The target is a histidine kinase from Actinomycetes, possibly a single domain of it: MLTDRGLDAALSALSARCTVPVDVEVDLPARPAAAIEGIAYFTVSELLQNISKHSGARRASVDVWKVEGRLMLQVFDDGRGGADASAGSGLAGLGERLDAVDGILVVESPVGGPTVVTAELPWRG

The starting binder is a nanobody, numbered sequentially along its chain: QVQLVESGGGLVQAGGSLRLSCAASGSDFITYPAGWYRQAPGKQRELVATIALDGTAYYADSVKGRFTISRDNAKNTVYLQMNSLKPEDTAVYYCRHKVIEGGELGIYWGQGTQVTVSS

Nothing here was made or tested, and all structures and effects on binding are computed predictions.

Lys98Ser + Leu105Trp, both in the binder's CDR3, is expected to hurt badly. In the starting design, our baseline, Lys98 forms a salt bridge with target Asp63, hydrogen-bonds to Ser61 and lies against Phe76, while Leu105 nestles among target Arg59, Ala60, Phe76 and Asp78. The variant has no reliable docked position. Serine lacks lysine's charge and reach, and tryptophan may be too bulky.

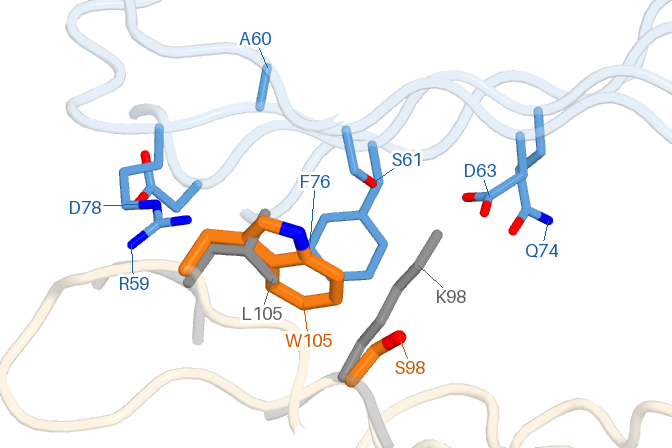
Lys98Ser + Leu105Trp overlaid on the baseline pose near target Asp63, Phe76 and Asp78, with old side chains gray, new ones orange and target residues blue. Only one of the repeated predictions is pictured each time, with dashes for its possible hydrogen bonds; the discussion ignores those that don't recur across predictions.

Pro33Leu + Lys98Leu + Ile100Arg should also hurt severely. Pro33, in CDR1, only grazes target Gln74 and Phe76, but leucine at 98 cannot pair with Asp63, and arginine puts a charge where Ile100 rests on Phe76 and Asp78. No convincing complex emerges, and the blame cannot be divided.

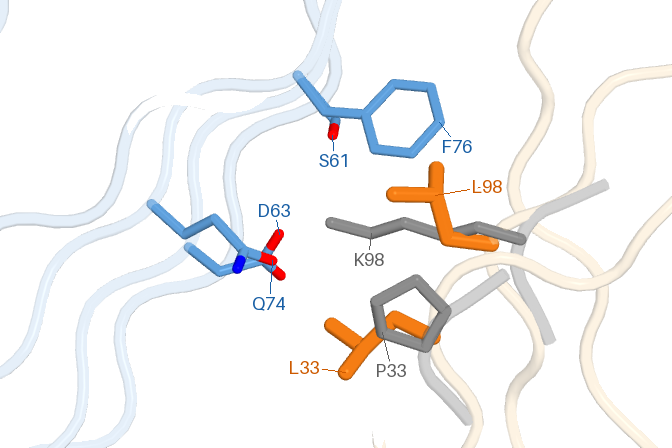
Lys98Leu and Pro33Leu overlaid on the baseline pose, with target Ser61, Asp63, Gln74 and Phe76.

With Gly103Asn + Ile107Asn, predicted binding suffers greatly and the docking becomes uncertain. In the baseline CDR3, Gly103 hydrogen-bonds through its backbone to target Arg58, and Ile107 leans on Asp23. A side chain at 103 might strain the loop, and asparagine offers less nonpolar surface at 107.

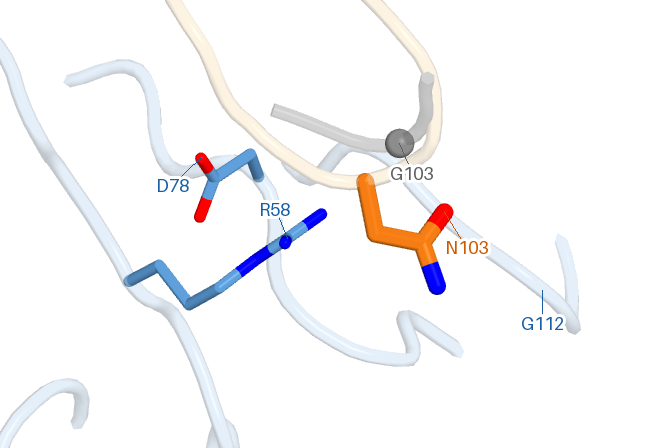
Gly103Asn overlaid on the baseline pose, near target Arg58 and Asp78.

Ile100Leu + Gly102Glu is expected to do considerable harm, leaving no dependable pose. Leucine branches differently and may fit target Phe76 and Asp78 less well. Glutamate could disturb the backbone hydrogen bond from binder Gly102 to Arg58, although its charge should suit an arginine.

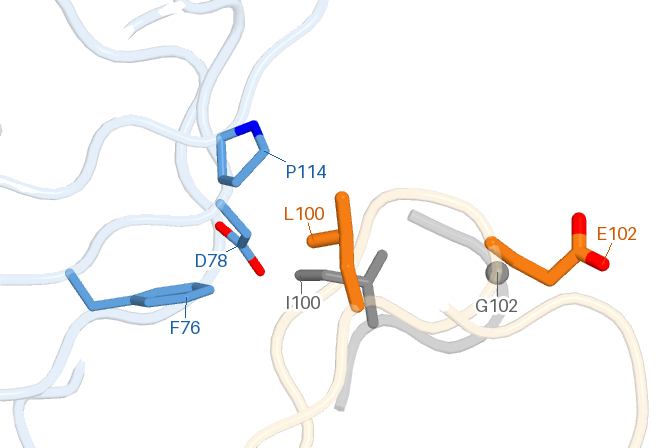
Ile100Leu + Gly102Glu, with target Phe76, Asp78 and Pro114.

For Tyr58Asn + Gly103Ser, the prediction is a steep loss. The binder's Tyr58, in CDR2, covers target Val67 and Met72, a hydrophobic patch that a small amide would probably leave exposed. Serine also replaces the glycine bonded to target Arg58, and the model can no longer place the binder securely.

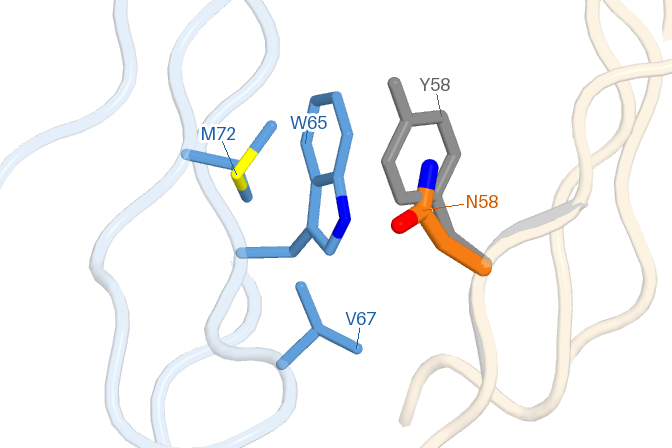
Tyr58Asn overlaid on the baseline pose, facing target Trp65, Val67 and Met72.

Tyr59Leu + Ile100Pro + Ile107Arg is predicted to hurt heavily. Tyr59 of CDR2 merely brushes target Val67, so the CDR3 edits are likelier causes of the unresolved docking. Proline constrains the backbone where Ile100 meets Phe76, and any attraction between Arg107 and target Asp23 fails to rescue the combination.

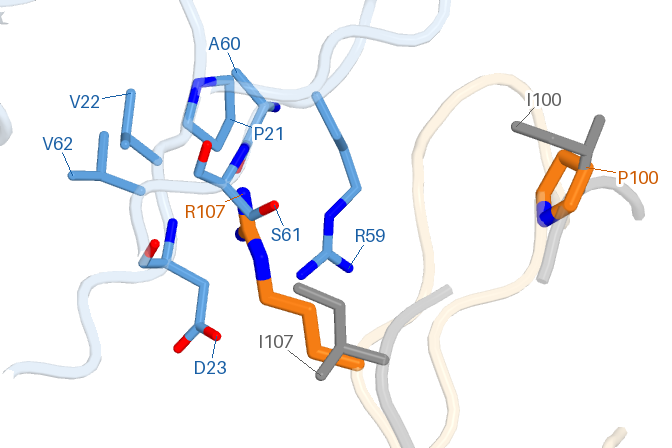
Ile107Arg and Ile100Pro overlaid on the baseline pose, near target Asp23 and Arg59 through Val62.

Tyr32Ile alone is expected to hurt a great deal. This CDR1 tyrosine lies against target Phe76 and Pro114, and with isoleucine no trustworthy pose remains. Both partners favor flat rings, which suggests that hydrophobicity alone is insufficient here.

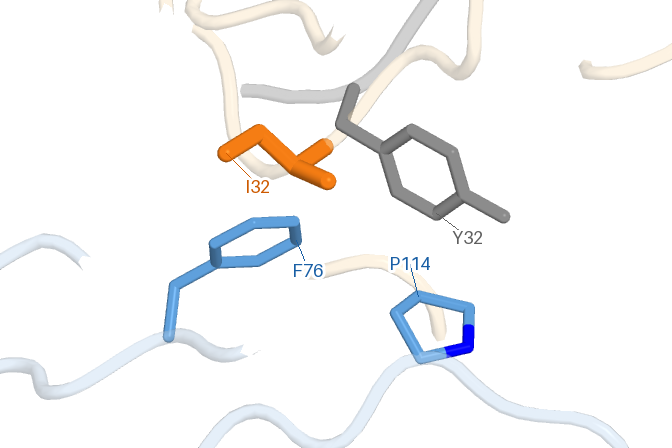
Tyr32Ile beside target Phe76 and Pro114.

Tyr32Phe + Pro33Met + Gly102Asp is expected to help, and becomes the baseline. Phe32 keeps the ring against target Phe76 and Pro114, Met33 just reaches Gln74, and Asp102 retains the backbone bond to Arg58, so glycine is dispensable there. These largely unchanged contacts do not explain the gain or single out an edit.

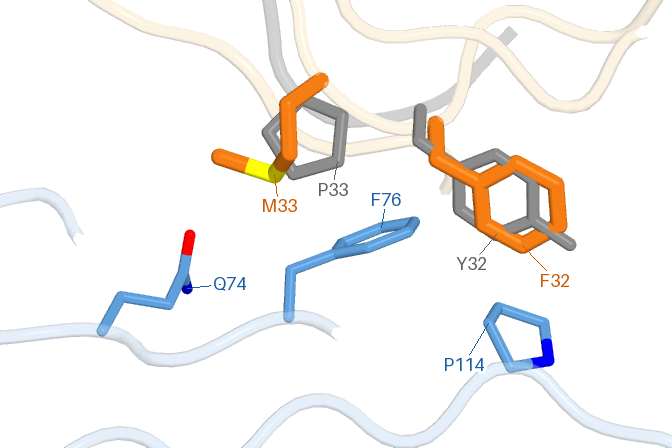
Tyr32Phe and Pro33Met, with target Gln74, Phe76 and Pro114.

On this baseline, Phe32Ile brings a large predicted setback. Removing the ring from target Phe76 and Pro114 again leaves the docking in doubt, strengthening the case for an aromatic residue.

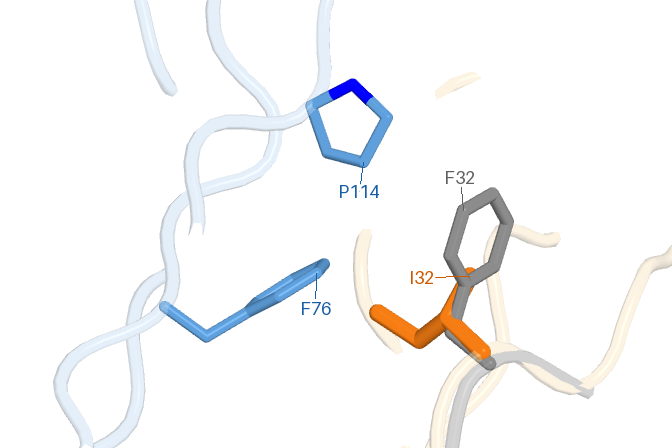
Phe32Ile next to target Phe76 and Pro114.

Arg96Asn + Glu104Trp should hurt substantially. In CDR3, Arg96 forms salt bridges with target Asp23 and Asp63 and lies along Glu25, while Glu104 pairs with Arg58 and packs against Arg59. Each edit removes a complementary charge, which plausibly explains why no credible complex is found.

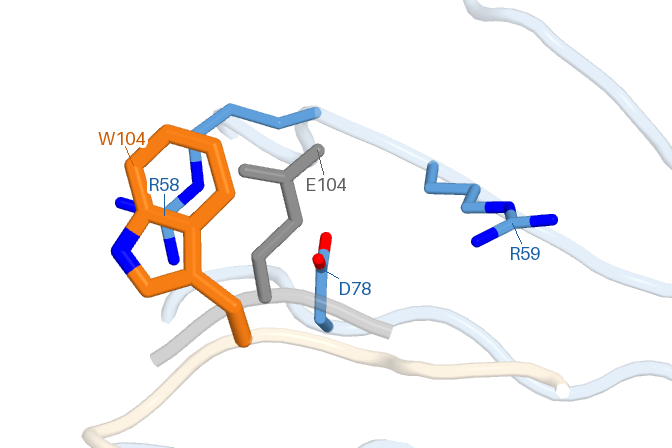
Glu104Trp near target Arg58, Arg59 and Asp78.

By itself, Lys98His is predicted to be very damaging, and the binder has no settled position. Histidine is shorter and mostly neutral, so it probably cannot maintain lysine's bonds to target Ser61 and Asp63. The earlier serine and leucine share that shortcoming.

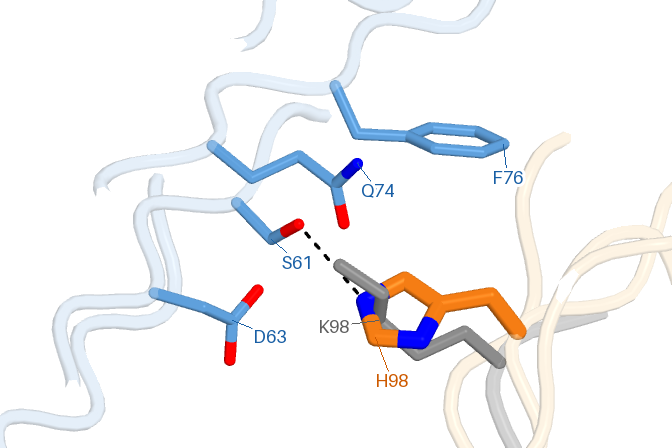
Lys98His, with target Ser61, Asp63, Gln74 and Phe76.

A major loss is expected from Tyr58Ser + Leu105Phe + Ile107Phe. Serine removes the ring that now covers target Trp65 as well as Val67 and Met72. The phenylalanines may crowd the spaces by Phe76 and Asp23, perhaps dislodging Leu105's backbone bonds to Arg59 and Asp78, but without a reliable pose the cause stays open.

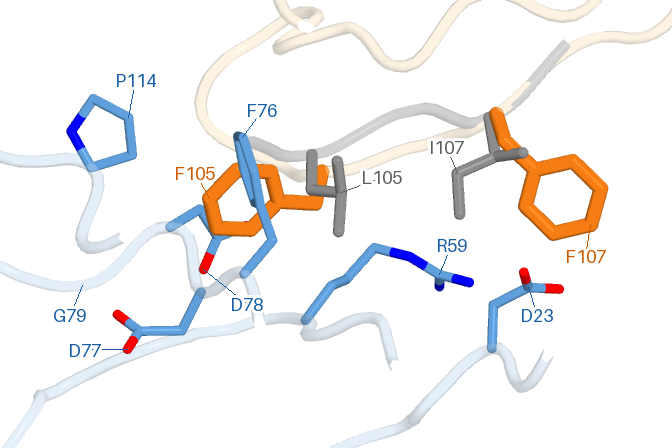
Leu105Phe and Ile107Phe overlaid on the baseline pose, near target Asp23, Arg59, Phe76 and Asp78.

Phe32Tyr + Tyr58Lys is expected to hurt sharply, and its docking is again unconvincing. Tyrosine already sat against target Phe76 and Pro114 in the starting design, so suspicion falls on the lysine, which brings a flexible, charged chain to hydrophobic Trp65, Val67 and Met72.

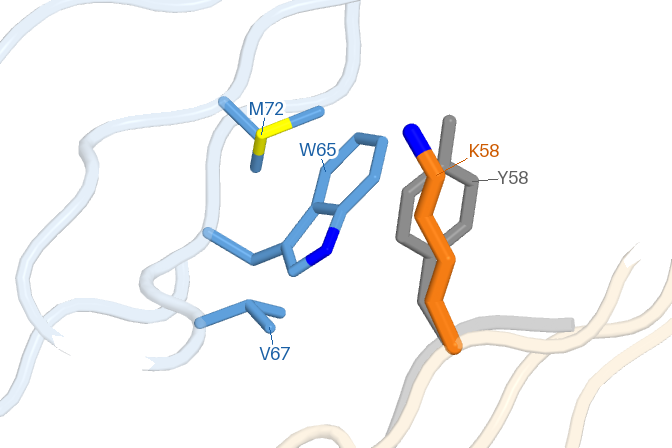
Tyr58Lys facing target Trp65, Val67 and Met72.

Met33Phe is predicted to help. Where methionine only skimmed target Gln74, phenylalanine packs against Gln74, Phe76 and Val116, and binder Lys98 gains a hydrogen bond to Gln74. The ring appears to fill underused space on the target's strands, and the edit joins the baseline.

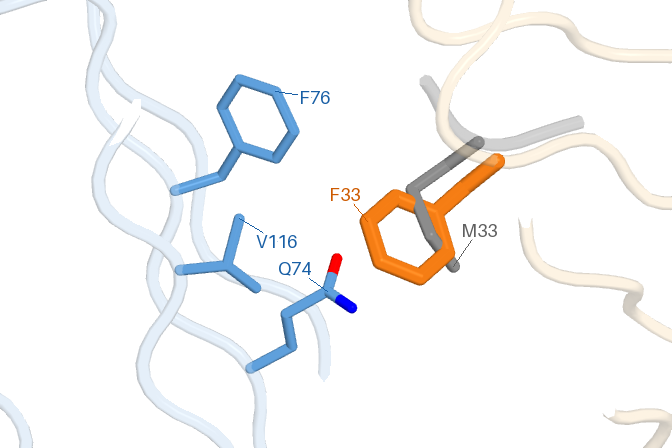
Met33Phe, with target Gln74, Phe76 and Val116.

Gly103Leu should hurt considerably. The backbone bond to target Arg58 disappears, the leucine makes only a glancing contact with Asp78, and binder Arg96 loses its packing on Glu25. Together with the asparagine and serine variants, this suggests that the loop needs glycine's flexibility or small size here.

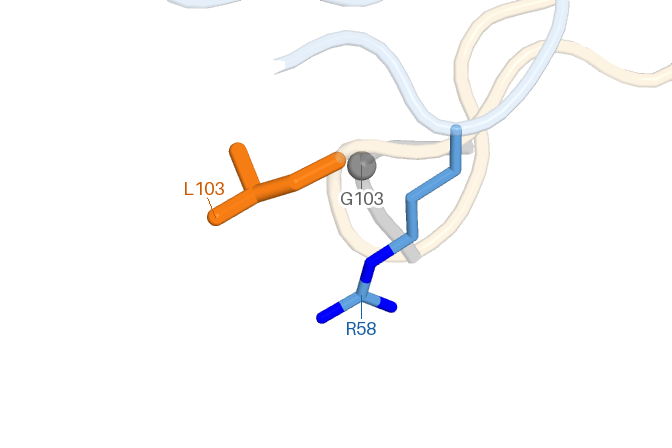
Gly103Leu near target Arg58.

Phe32Tyr + Tyr58Trp is expected to help and is carried forward. Tyr32 meets target Phe76 and Pro114 as phenylalanine did, and Trp58 keeps Trp65, Val67 and Met72. The broader indole may cover that patch better, though neither edit is isolated. Tyrosine's presence in an improved design also points to lysine as the problem in Phe32Tyr + Tyr58Lys.

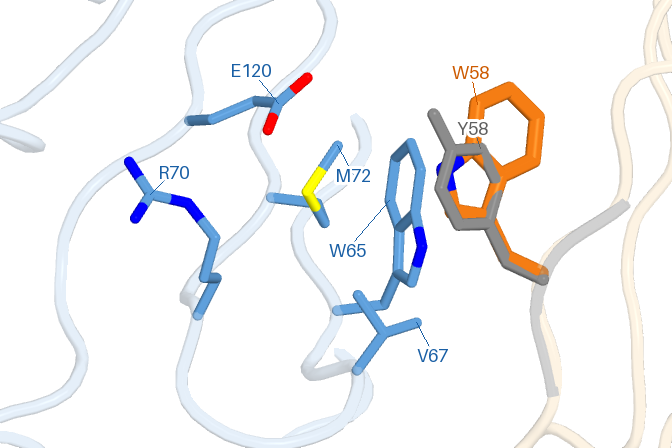
Tyr58Trp, with target Trp65, Val67 and Met72.

This variant is the best overall, with a confidently modelled interface and predicted binding far better than at the start. Its net edits are Pro33Phe + Tyr58Trp + Gly102Asp: QVQLVESGGGLVQAGGSLRLSCAASGSDFITYFAGWYRQAPGKQRELVATIALDGTAWYADSVKGRFTISRDNAKNTVYLQMNSLKPEDTAVYYCRHKVIEDGELGIYWGQGTQVTVSS

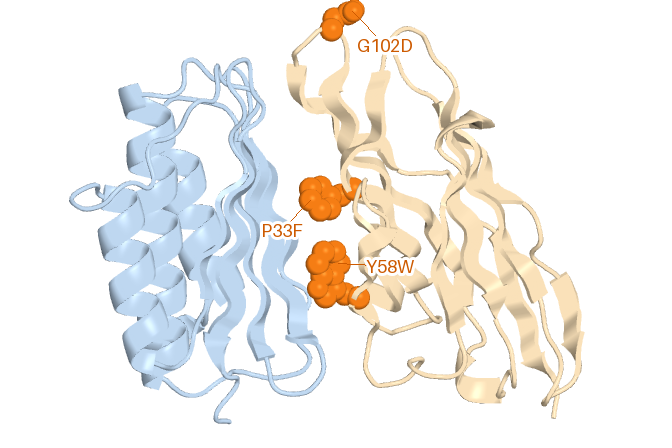
The final complex, with the target pale blue, the binder pale orange and side chains that differ from the start as orange spheres.

For this target, the predictions favor aromatic rings on the exposed hydrophobic patches: tyrosine or phenylalanine at binder position 32 against Phe76 and Pro114, phenylalanine at 33 over Gln74, Phe76 and Val116, and a large ring at 58 on Trp65, Val67 and Met72. They also favor matched charges, with binder Lys98 and Arg96 at target Asp63, and binder Glu104 at Arg58. The framework, never edited, adds salt bridges from Arg45, Asp61 and Lys64 to target Glu25, Lys66 and Glu68, respectively.

In CDR3, the models support keeping Gly103 and the aliphatic Ile100, Leu105 and Ile107, although those aliphatics were changed only alongside other edits. The clearest things to avoid are isoleucine at 32, histidine at 98 and leucine at 103, each predicted to be costly alone. Combined edits also argue against small or charged residues at 58 and bulky rings at 105.